# Reading a nanobody interface with a DUF4399 protein

The starting design is a nanobody modelled against a bacterial DUF4399 domain-containing protein. Its CDR3 lies along the target's strands and adjoining loops, while CDR1 and CDR2 gather around a target lysine.

Target sequence: MQKFKLKMLVLSMGLALAPSLATAGEHTGKDHTGPYFISPKNGETVSSTFTVVMGIEAMKVHKAGEIIEGTGHHHLIIDGAYVPEHKAVPADKQHIHFGKGQTETEVTLSPGKHTLTLQFANGIHQSYGKKMSTTIEVNVK

Starting nanobody: QLQLVESGGGLVQAGGSMRLSCAASRNFRTYFMGWHRQAPGKQRELVAKIADDDTYYADSVKGRFTISRDNTKNTVYLQMNSLKVEDTAVYYCAAQDWRDGDKYWGQGTQVTVSS

Predicted structure:
Amino acid sequence: MQKFKLKMLVLSMGLALAPSLATAGEHTGKDHTGPYFISPKNGETVSSTFTVVMGIEAMKVHKAGEIIEGTGHHHLIIDGAYVPEHKAVPADKQHIHFGKGQTETEVTLSPGKHTLTLQFANGIHQSYGKKMSTTIEVNVK
Amino acid sequence: QLQLVESGGGLVQAGGSMRLSCAASRNFRTYFMGWHRQAPGKQRELVAKIADDDTYYADSVKGRFTISRDNTKNTVYLQMNSLKVEDTAVYYCAAQDWRDGDKYWGQGTQVTVSS
């Protein structure tokens, strides 16, 4: 992924293309190892029902069941912290498992500020730790 | 897959009361259960949600609506008191299983509040 020679040429030729602080949540051309939110973006205001779209570059998304090297599946944590490495991700109302390999879901939350944390875990739900997690804040209307 | 069937909607006078029921095809102990509504020309909005003992209500219905459940009957209720014309909408039961992320919707029931 870091071998986009066109990006380097474009970046050196086009100073007007370099000004975005919005790249803080998008690591174009960088070694991006953890999961990330395709949608929503950090700080976004959303309706009470909204779609979360989840991405990851360094590992393949695979259904739960067996430990398969280089794979895992997403978990969405509502108003909670990442899960420490090797610990099983809880299965409760704050820890939603996407064990069928889902990469998107509708979410319904009360109005106000919420944190959303993505946690990647292996086929038996053992967390890959903080480096394989990402937290954003959303403002729910 | 979980099936949700709403009942109890209909026509009611402003200031009146109505109780909606949502029968689930199996127990929902690991689900977020909720009621949403969609008024004509508006986006669907959350009205109330319940998970275990935790409840949430939209500001527009606080103090007037109560969500509750009966786990022995696999049923979620929405008690609607002091109804306003603005409460007119199709009301949908919704569920999401926190163990696998699957989401389910009922077909909806019409509530019409006349002045």
């Amino acid at each position: 992924m870091q071998k986009f020679k066109l990006k380097m040429l474009v970046l050196s030729m086009g100073l007007a293309l370099a000004p975005s602080l919005a790249t803080a949540g998008e690591h174009t051309g960088k070694d991006h190892t953890g999961p990330y939110f395709i949608s929503p973006k950090n700080g976004e205001t959303v309706s009470s029902t909204f779609t979360v779209v989840m991405g990851i570059e360094a590992m393949k998304v695979h259904k739960a069941g067996e430990i398969i090297e280089g794979t895992g599946h997403h978990h969405l944590i509502i108003d909670g912290a990442y899960v420490p490495e090797h610990k099983a991700v809880p299965a409760d109302k704050q820890h939603i498992h996407f064990g069928k390999g889902q990469t998107e879901t509708e979410v319904t939350l009360s109005p106000g500020k919420h944190t959303l944390t993505l946690q990647f875990a292996n086929g038996i739900h053992q967390s890959y730790g903080k480096k394989m997690s990402t937290t954003i804040e959303v403002n729910v209307k | 897959q979980l099936q949700l069937v709403e009942s109890g909607g209909g026509l009611v006078q402003a200031g009146g009361s109505m109780r909606l029921s949502c029968a689930a095809s199996r127990n929902f102990r690991t689900y977020f259960m909720g009621w949403h509504r969609q008024a004509p020309g508006k986006q669907r909005e959350l009205v109330a949600k319940i998970a275990d003992d935790d409840t949430y209500y939209a500001d527009s219905v606080k103090g007037r609506f109560t969500i509750s459940r009966d786990n022995t009957k696999n049923t979620v209720y929405l008690q609607m008191n002091s109804l306003k014309v603005e409460d007119t909408a199709v009301y949908y039961c919704a569920a999401q299983d926190w163990r696998d992320g699957d989401k389910y919707w009922g077909q909806g029931t019409q509530v019409t509040v006349s002045s």

All structures and binding effects here are computed rather than measured. Numbering is sequential along each chain, with no antibody scheme applied, and residues belong to the nanobody unless marked as the target's.

F32, A51 and W98 rest against target K93, and D52 and D54 form salt bridges with it. In CDR3, W98 and G101 pair their backbones with that of target H97, Q96 hydrogen-bonds to target T105, and D102 makes a salt bridge with target K100. Each variant is built on the template, meaning the best design so far, and compared with it.

## The target's E106 strand and K93 loop

What does K103R do at a CDR3 lysine that only grazes target E106 and T108?

Result: The calculation favors it, and it becomes the template. R103 lies against target E106, forms a salt bridge with it and hydrogen-bonds to target T108. Arginine's longer reach and broad guanidinium group probably let it span these neighbors on the same face of the strand.

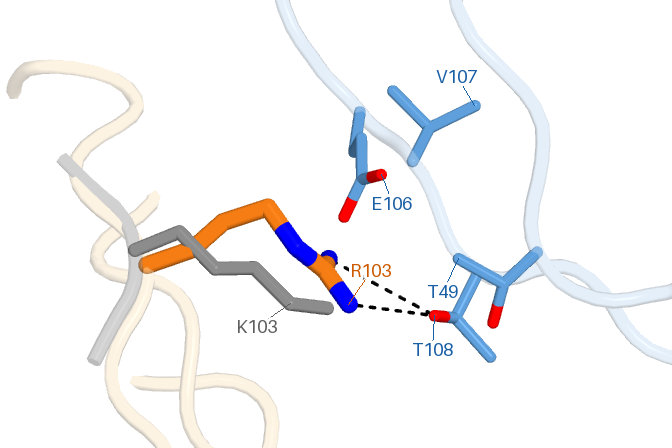
K103R beside target E106 and T108, with the old side chain gray, the new one orange and target residues blue. These views use one predicted model apiece and draw its polar contacts as dashes; the discussion ignores those that don't recur across predictions.

What happens with F32Y/Y56S, where F32 rests on target K93 and I96, and Y56 on target S110 and P111?

Result: The calculation is largely indifferent, so the template stays. Y32 keeps its packing and adds a hydrogen bond to the backbone of target K93, while S56 only brushes target S110. A gain may offset a loss, or both edits may matter little.

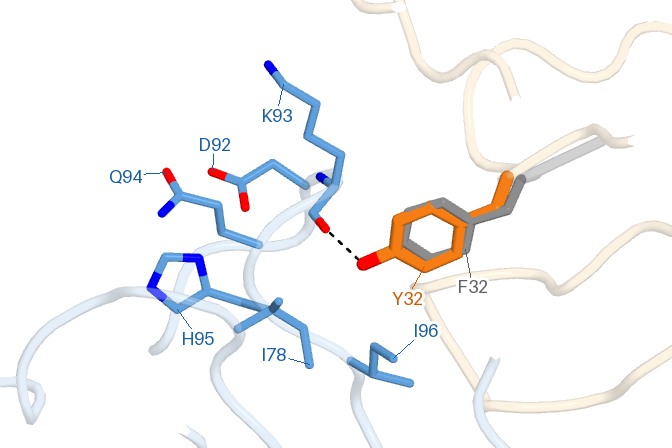
F32Y near target K93 and I96.

## CDR3 and the backbone of target H97

In the template, D100 makes backbone hydrogen bonds with target H97 and Q102, and R103 holds target E106 and T108. How does D100N/R103K fare?

Result: This variant is disfavored. N100 keeps only the bond to target Q102, and K103 loses the arginine's salt bridge and hydrogen bond. Undoing the earlier gain could explain the outcome, leaving the effect of D100N uncertain.

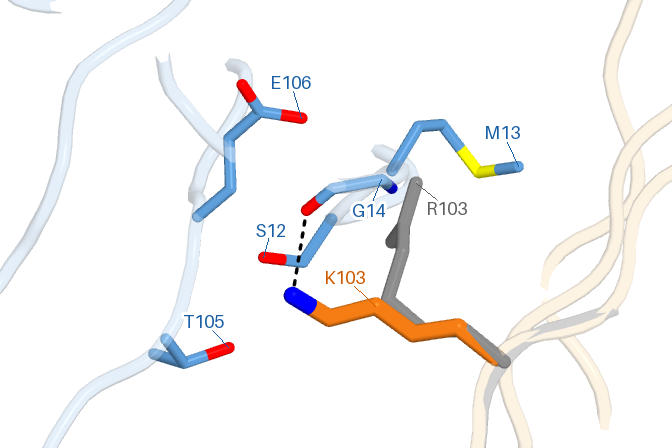
R103K near target T105 and E106, with the old binder laid onto the new pose.

W98 covers target D92, K93 and I96 while bonding to the backbone of target H97. What comes of W98F?

Result: The calculation strongly disfavors it. F98 retains those contacts and also meets target A91, but R103 loses its hydrogen bond to target T108. Such modest changes hardly explain so large a penalty, though the broader indole may fit this surface better.

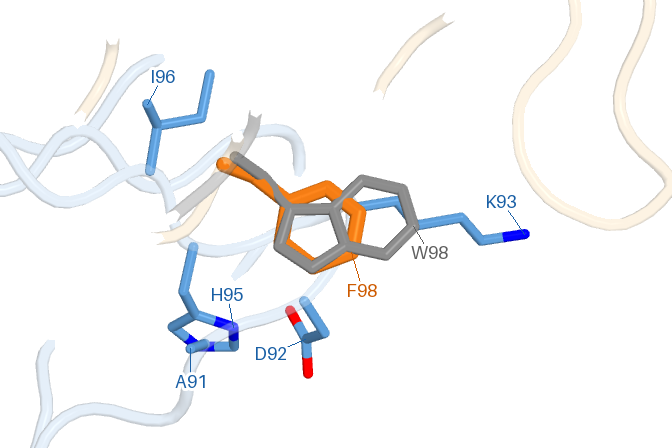
W98F against target A91, D92, K93 and I96.

How does Y56S/G101F play out, given that Y56 leans on target S110 and P111, and G101 pairs with the backbone of target H97?

Result: It is heavily disfavored, and no reliable binding pose emerges. Y56S was tolerated alongside F32Y, so suspicion falls on G101F, although it is not tested alone. A phenyl ring may not fit where glycine brings the backbone so close to the target.

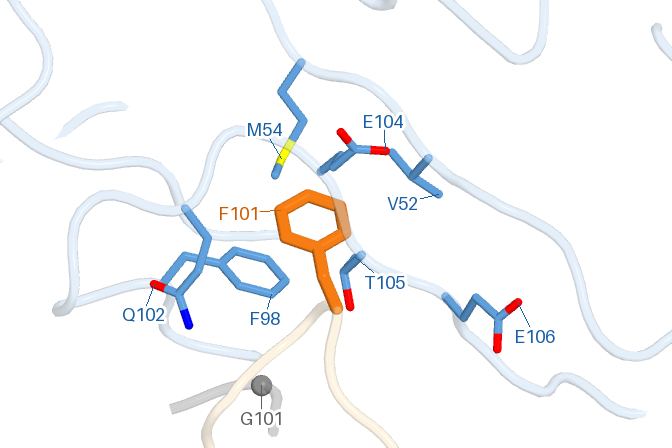
G101F near target F98, Q102 and T105, with the variant laid onto the earlier design's pose.

## CDR1 and the residues around target K93

R29 in CDR1 has no lasting contact with the target. What does reversing its charge with R29D do?

Result: The reversal is disfavored by the calculation. D29 also stays out of contact, while K49 gains packing against target T108 and R103 loses its hydrogen bond there. The effect is presumably indirect, through loop shape or overall charge.

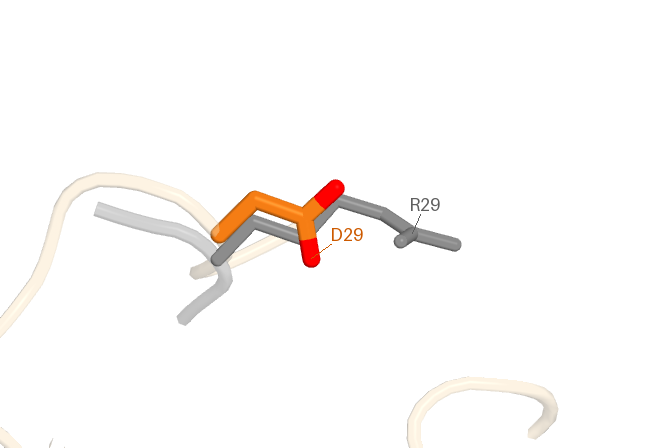
R29D, with no target residue close enough to draw.

D52 forms a salt bridge with target K93. What follows from D52N?

Result: The edit is strongly disfavored, and the nanobody can no longer be placed with confidence. Asparagine has nearly the shape of aspartate but no charge, which suggests that the negative charge here anchors the target lysine.

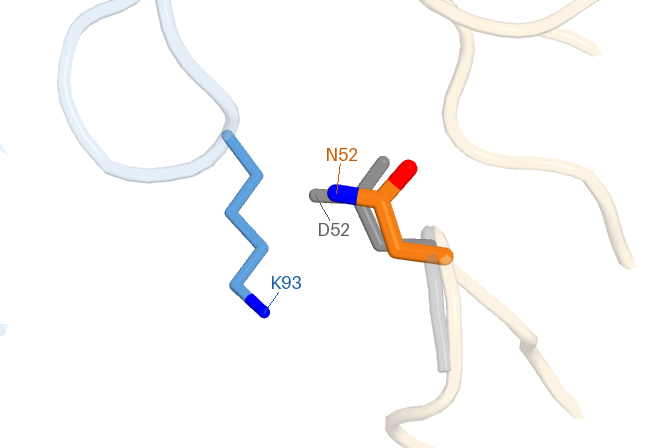
D52N beside target K93.

What about W98Y, which puts a phenol where the indole meets target D92, K93 and I96?

Result: The calculation disfavors it, though less severely than W98F. Y98 keeps the packing and backbone bond and reaches target A91, but the salt bridge from D52 to target K93 disappears. Both smaller rings disturb a contact elsewhere, so tryptophan may help seat the wider interface.

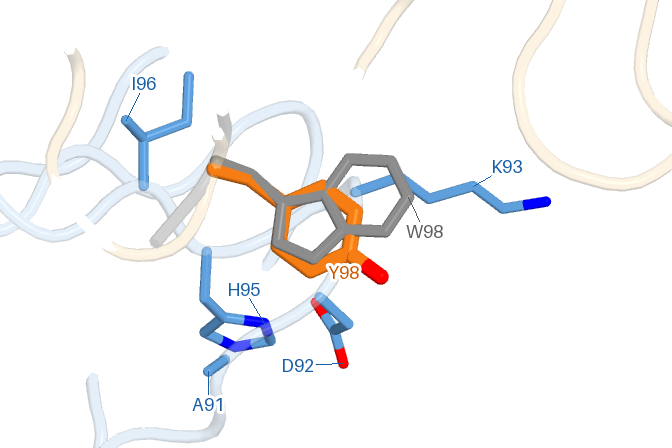
W98Y against target A91, D92, K93 and I96.

F32 lies on target K93 and I96, and R103 bonds to target E106 and T108. Where does F32E/R103Q lead?

Result: It is sharply disfavored, with no dependable pose to inspect. Glutamate gives up aromatic packing and glutamine gives up a positive charge, so either edit, or both, could be responsible.

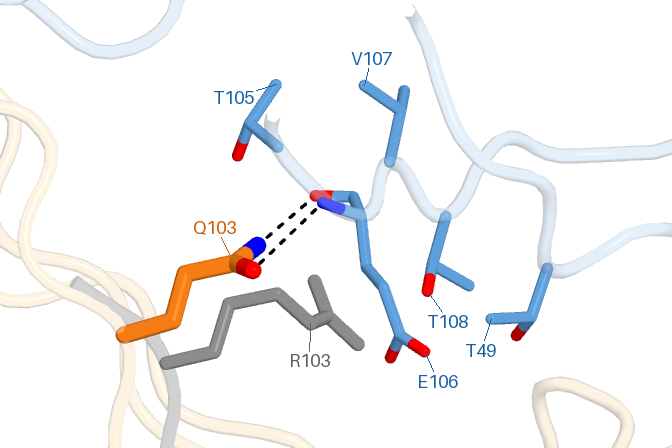
R103Q near target E106 and T108.

## The target surface from H97 to P111

D100 reaches target H97 and Q102 through backbone hydrogen bonds. How does the design respond to D100L?

Result: Leucine is disfavored. The bond to target Q102 remains, the one to target H97 goes, and D54 gains packing against target K93. These shifts offer no clear explanation, but aspartate may suit the surroundings of target K100 better than a hydrophobic group does.

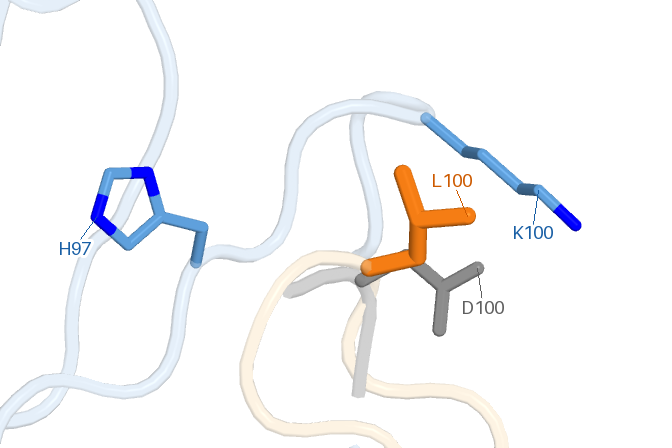
D100L near target H97 and K100.

Q96 hydrogen-bonds to target T105 and to the backbone of target E106. What is the effect of Q96N?

Result: The calculation strongly disfavors the edit and finds no convincing pose. Asparagine offers the same amide on a chain shorter by one methylene, so it probably cannot reach the strand in the same way.

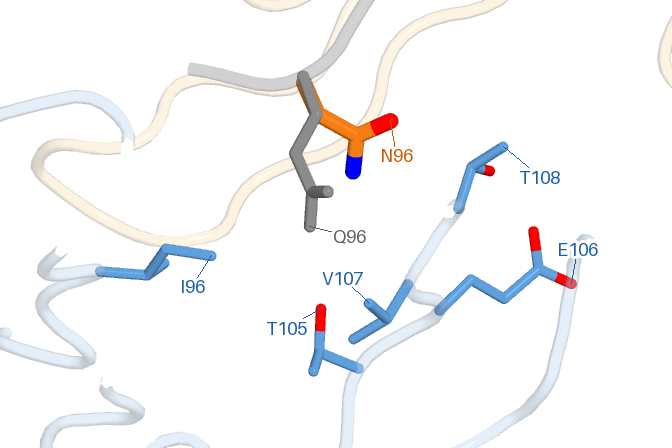
Q96N beside target T105 and E106.

Y56 sits on target S110 and P111, while R103 spans target E106 and T108. How does Y56R/R103K compare?

Result: The pair is disfavored. R56 lies along target T108, L109 and S110, and K103 merely skims target T105 and E106. K49 and Q96 also lose hydrogen bonds to the target backbone. Lysine is already the less favored choice at position 103, so the share due to Y56R is unclear.

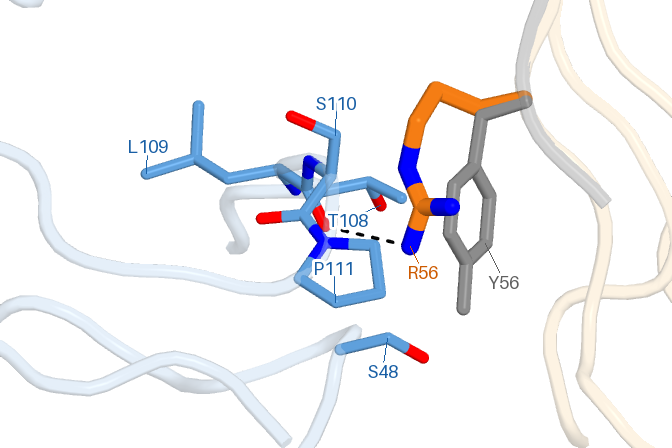
Y56R near target T108, L109, S110 and P111, with the old binder laid onto the new pose.

What does Q96W/G101D bring, where Q96 bonds to target T105 and E106, and G101 to the backbone of target H97?

Result: This combination is heavily disfavored and yields no trustworthy pose. Both edits add bulk close to the target, and Q96W also removes the amide. Crowding or lost hydrogen bonds are plausible causes, but the edits cannot be separated.

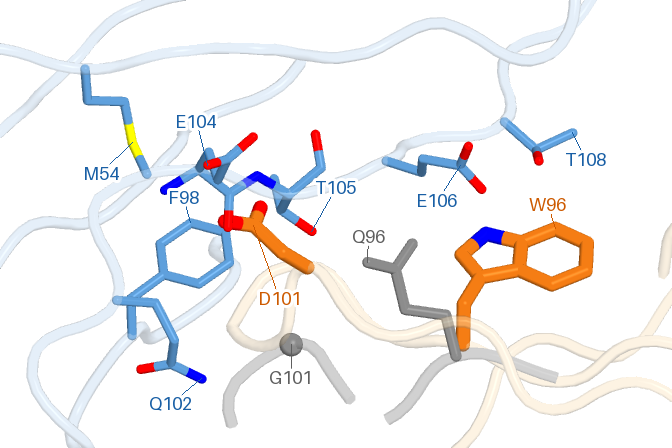
Q96W/G101D near target F98, T105 and E106, with the variant laid onto the earlier design's pose.

## CDR1 and CDR2

Neither F28 nor M33 in CDR1 touches the target consistently. What happens with F28I/M33V?

Result: The variant is favored by the calculation and becomes the template, with K103R retained. I28 and V33 make no steady target contact either, so contacts do not explain the gain. The smaller, branched side chains may help CDR1 settle against the nanobody's body, though neither edit can be credited alone.

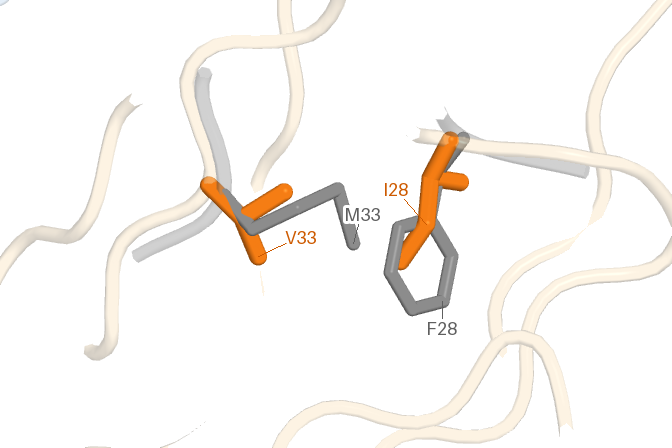
F28I/M33V, with no target residue close enough to draw.

On this template, how does R29D/Y56F fare, with R29 out of steady contact and Y56 resting on target S110 and P111?

Result: The calculation disfavors it. F56 preserves the packing, D29 remains out of contact, and D100 regains a backbone bond to target H97 that this template lacks. R29D was disfavored alone and is the likelier cause, although losing the tyrosine hydroxyl may contribute.

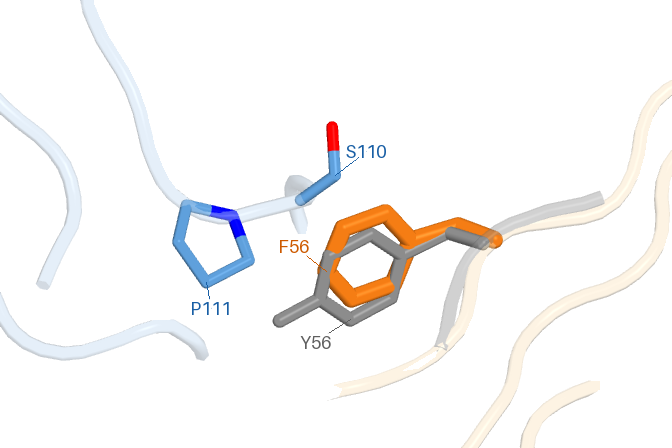
Y56F against target S110 and P111.

D54 forms a salt bridge with target K93. What does lengthening it with D54E do?

Result: The calculation has no real preference, and the template is kept. E54 makes only glancing contact with target K93, which suggests that this salt bridge matters less than the one from D52.

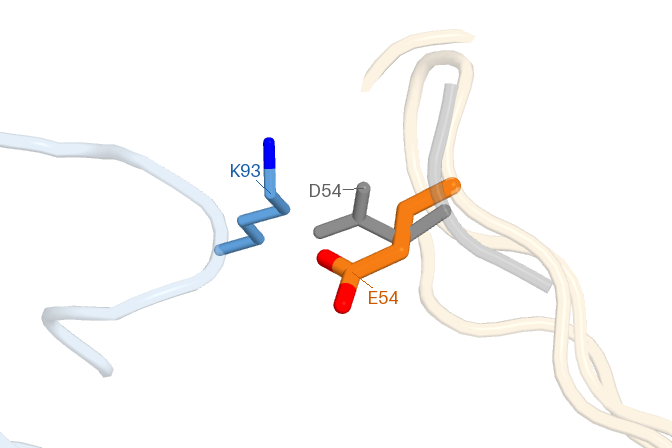
D54E beside target K93.

## The whole interface

The best design carries F28I/M33V/K103R. It is strongly favored over the start by the calculation, and its interface is predicted with moderate confidence.

Final nanobody: QLQLVESGGGLVQAGGSMRLSCAASRNIRTYFVGWHRQAPGKQRELVAKIADDDTYYADSVKGRFTISRDNTKNTVYLQMNSLKVEDTAVYYCAAQDWRDGDRYWGQGTQVTVSS

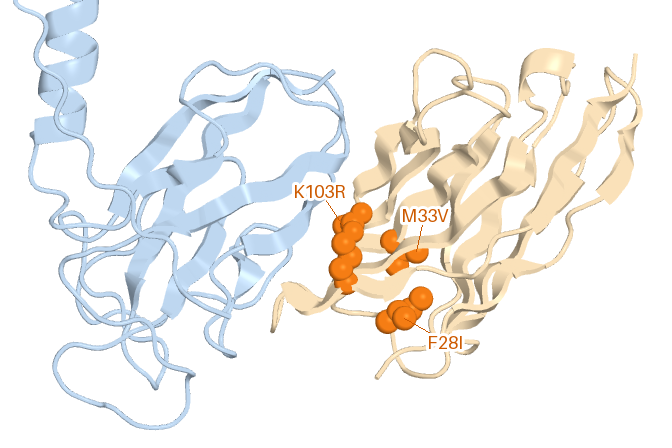
The final complex, with the target pale blue, the nanobody pale orange and the side chains changed by F28I/M33V/K103R as orange spheres.

Around target K93, the predictions favor a negative charge with aromatic packing beside it. Aspartate at 52 and tryptophan at 98 appear central. Position 32 seems to accept phenylalanine or tyrosine, and position 54 takes either acid.

Along the target strand from T105 to T108, they favor polar side chains with enough reach: glutamine at 96 and arginine at 103. Near target H97, glycine at 101 and aspartate at 100 remain the preferred choices. Position 56 looks more forgiving, and away from the contact surface the I28/V33 pair and R29 are favored.

The predictions argue against neutralizing D52, shortening Q96, shrinking W98, or placing aspartate at 29 or leucine at 100, and probably against adding a side chain at 101. At the positions that carry this interface, even a conservative edit can cost much of the predicted binding.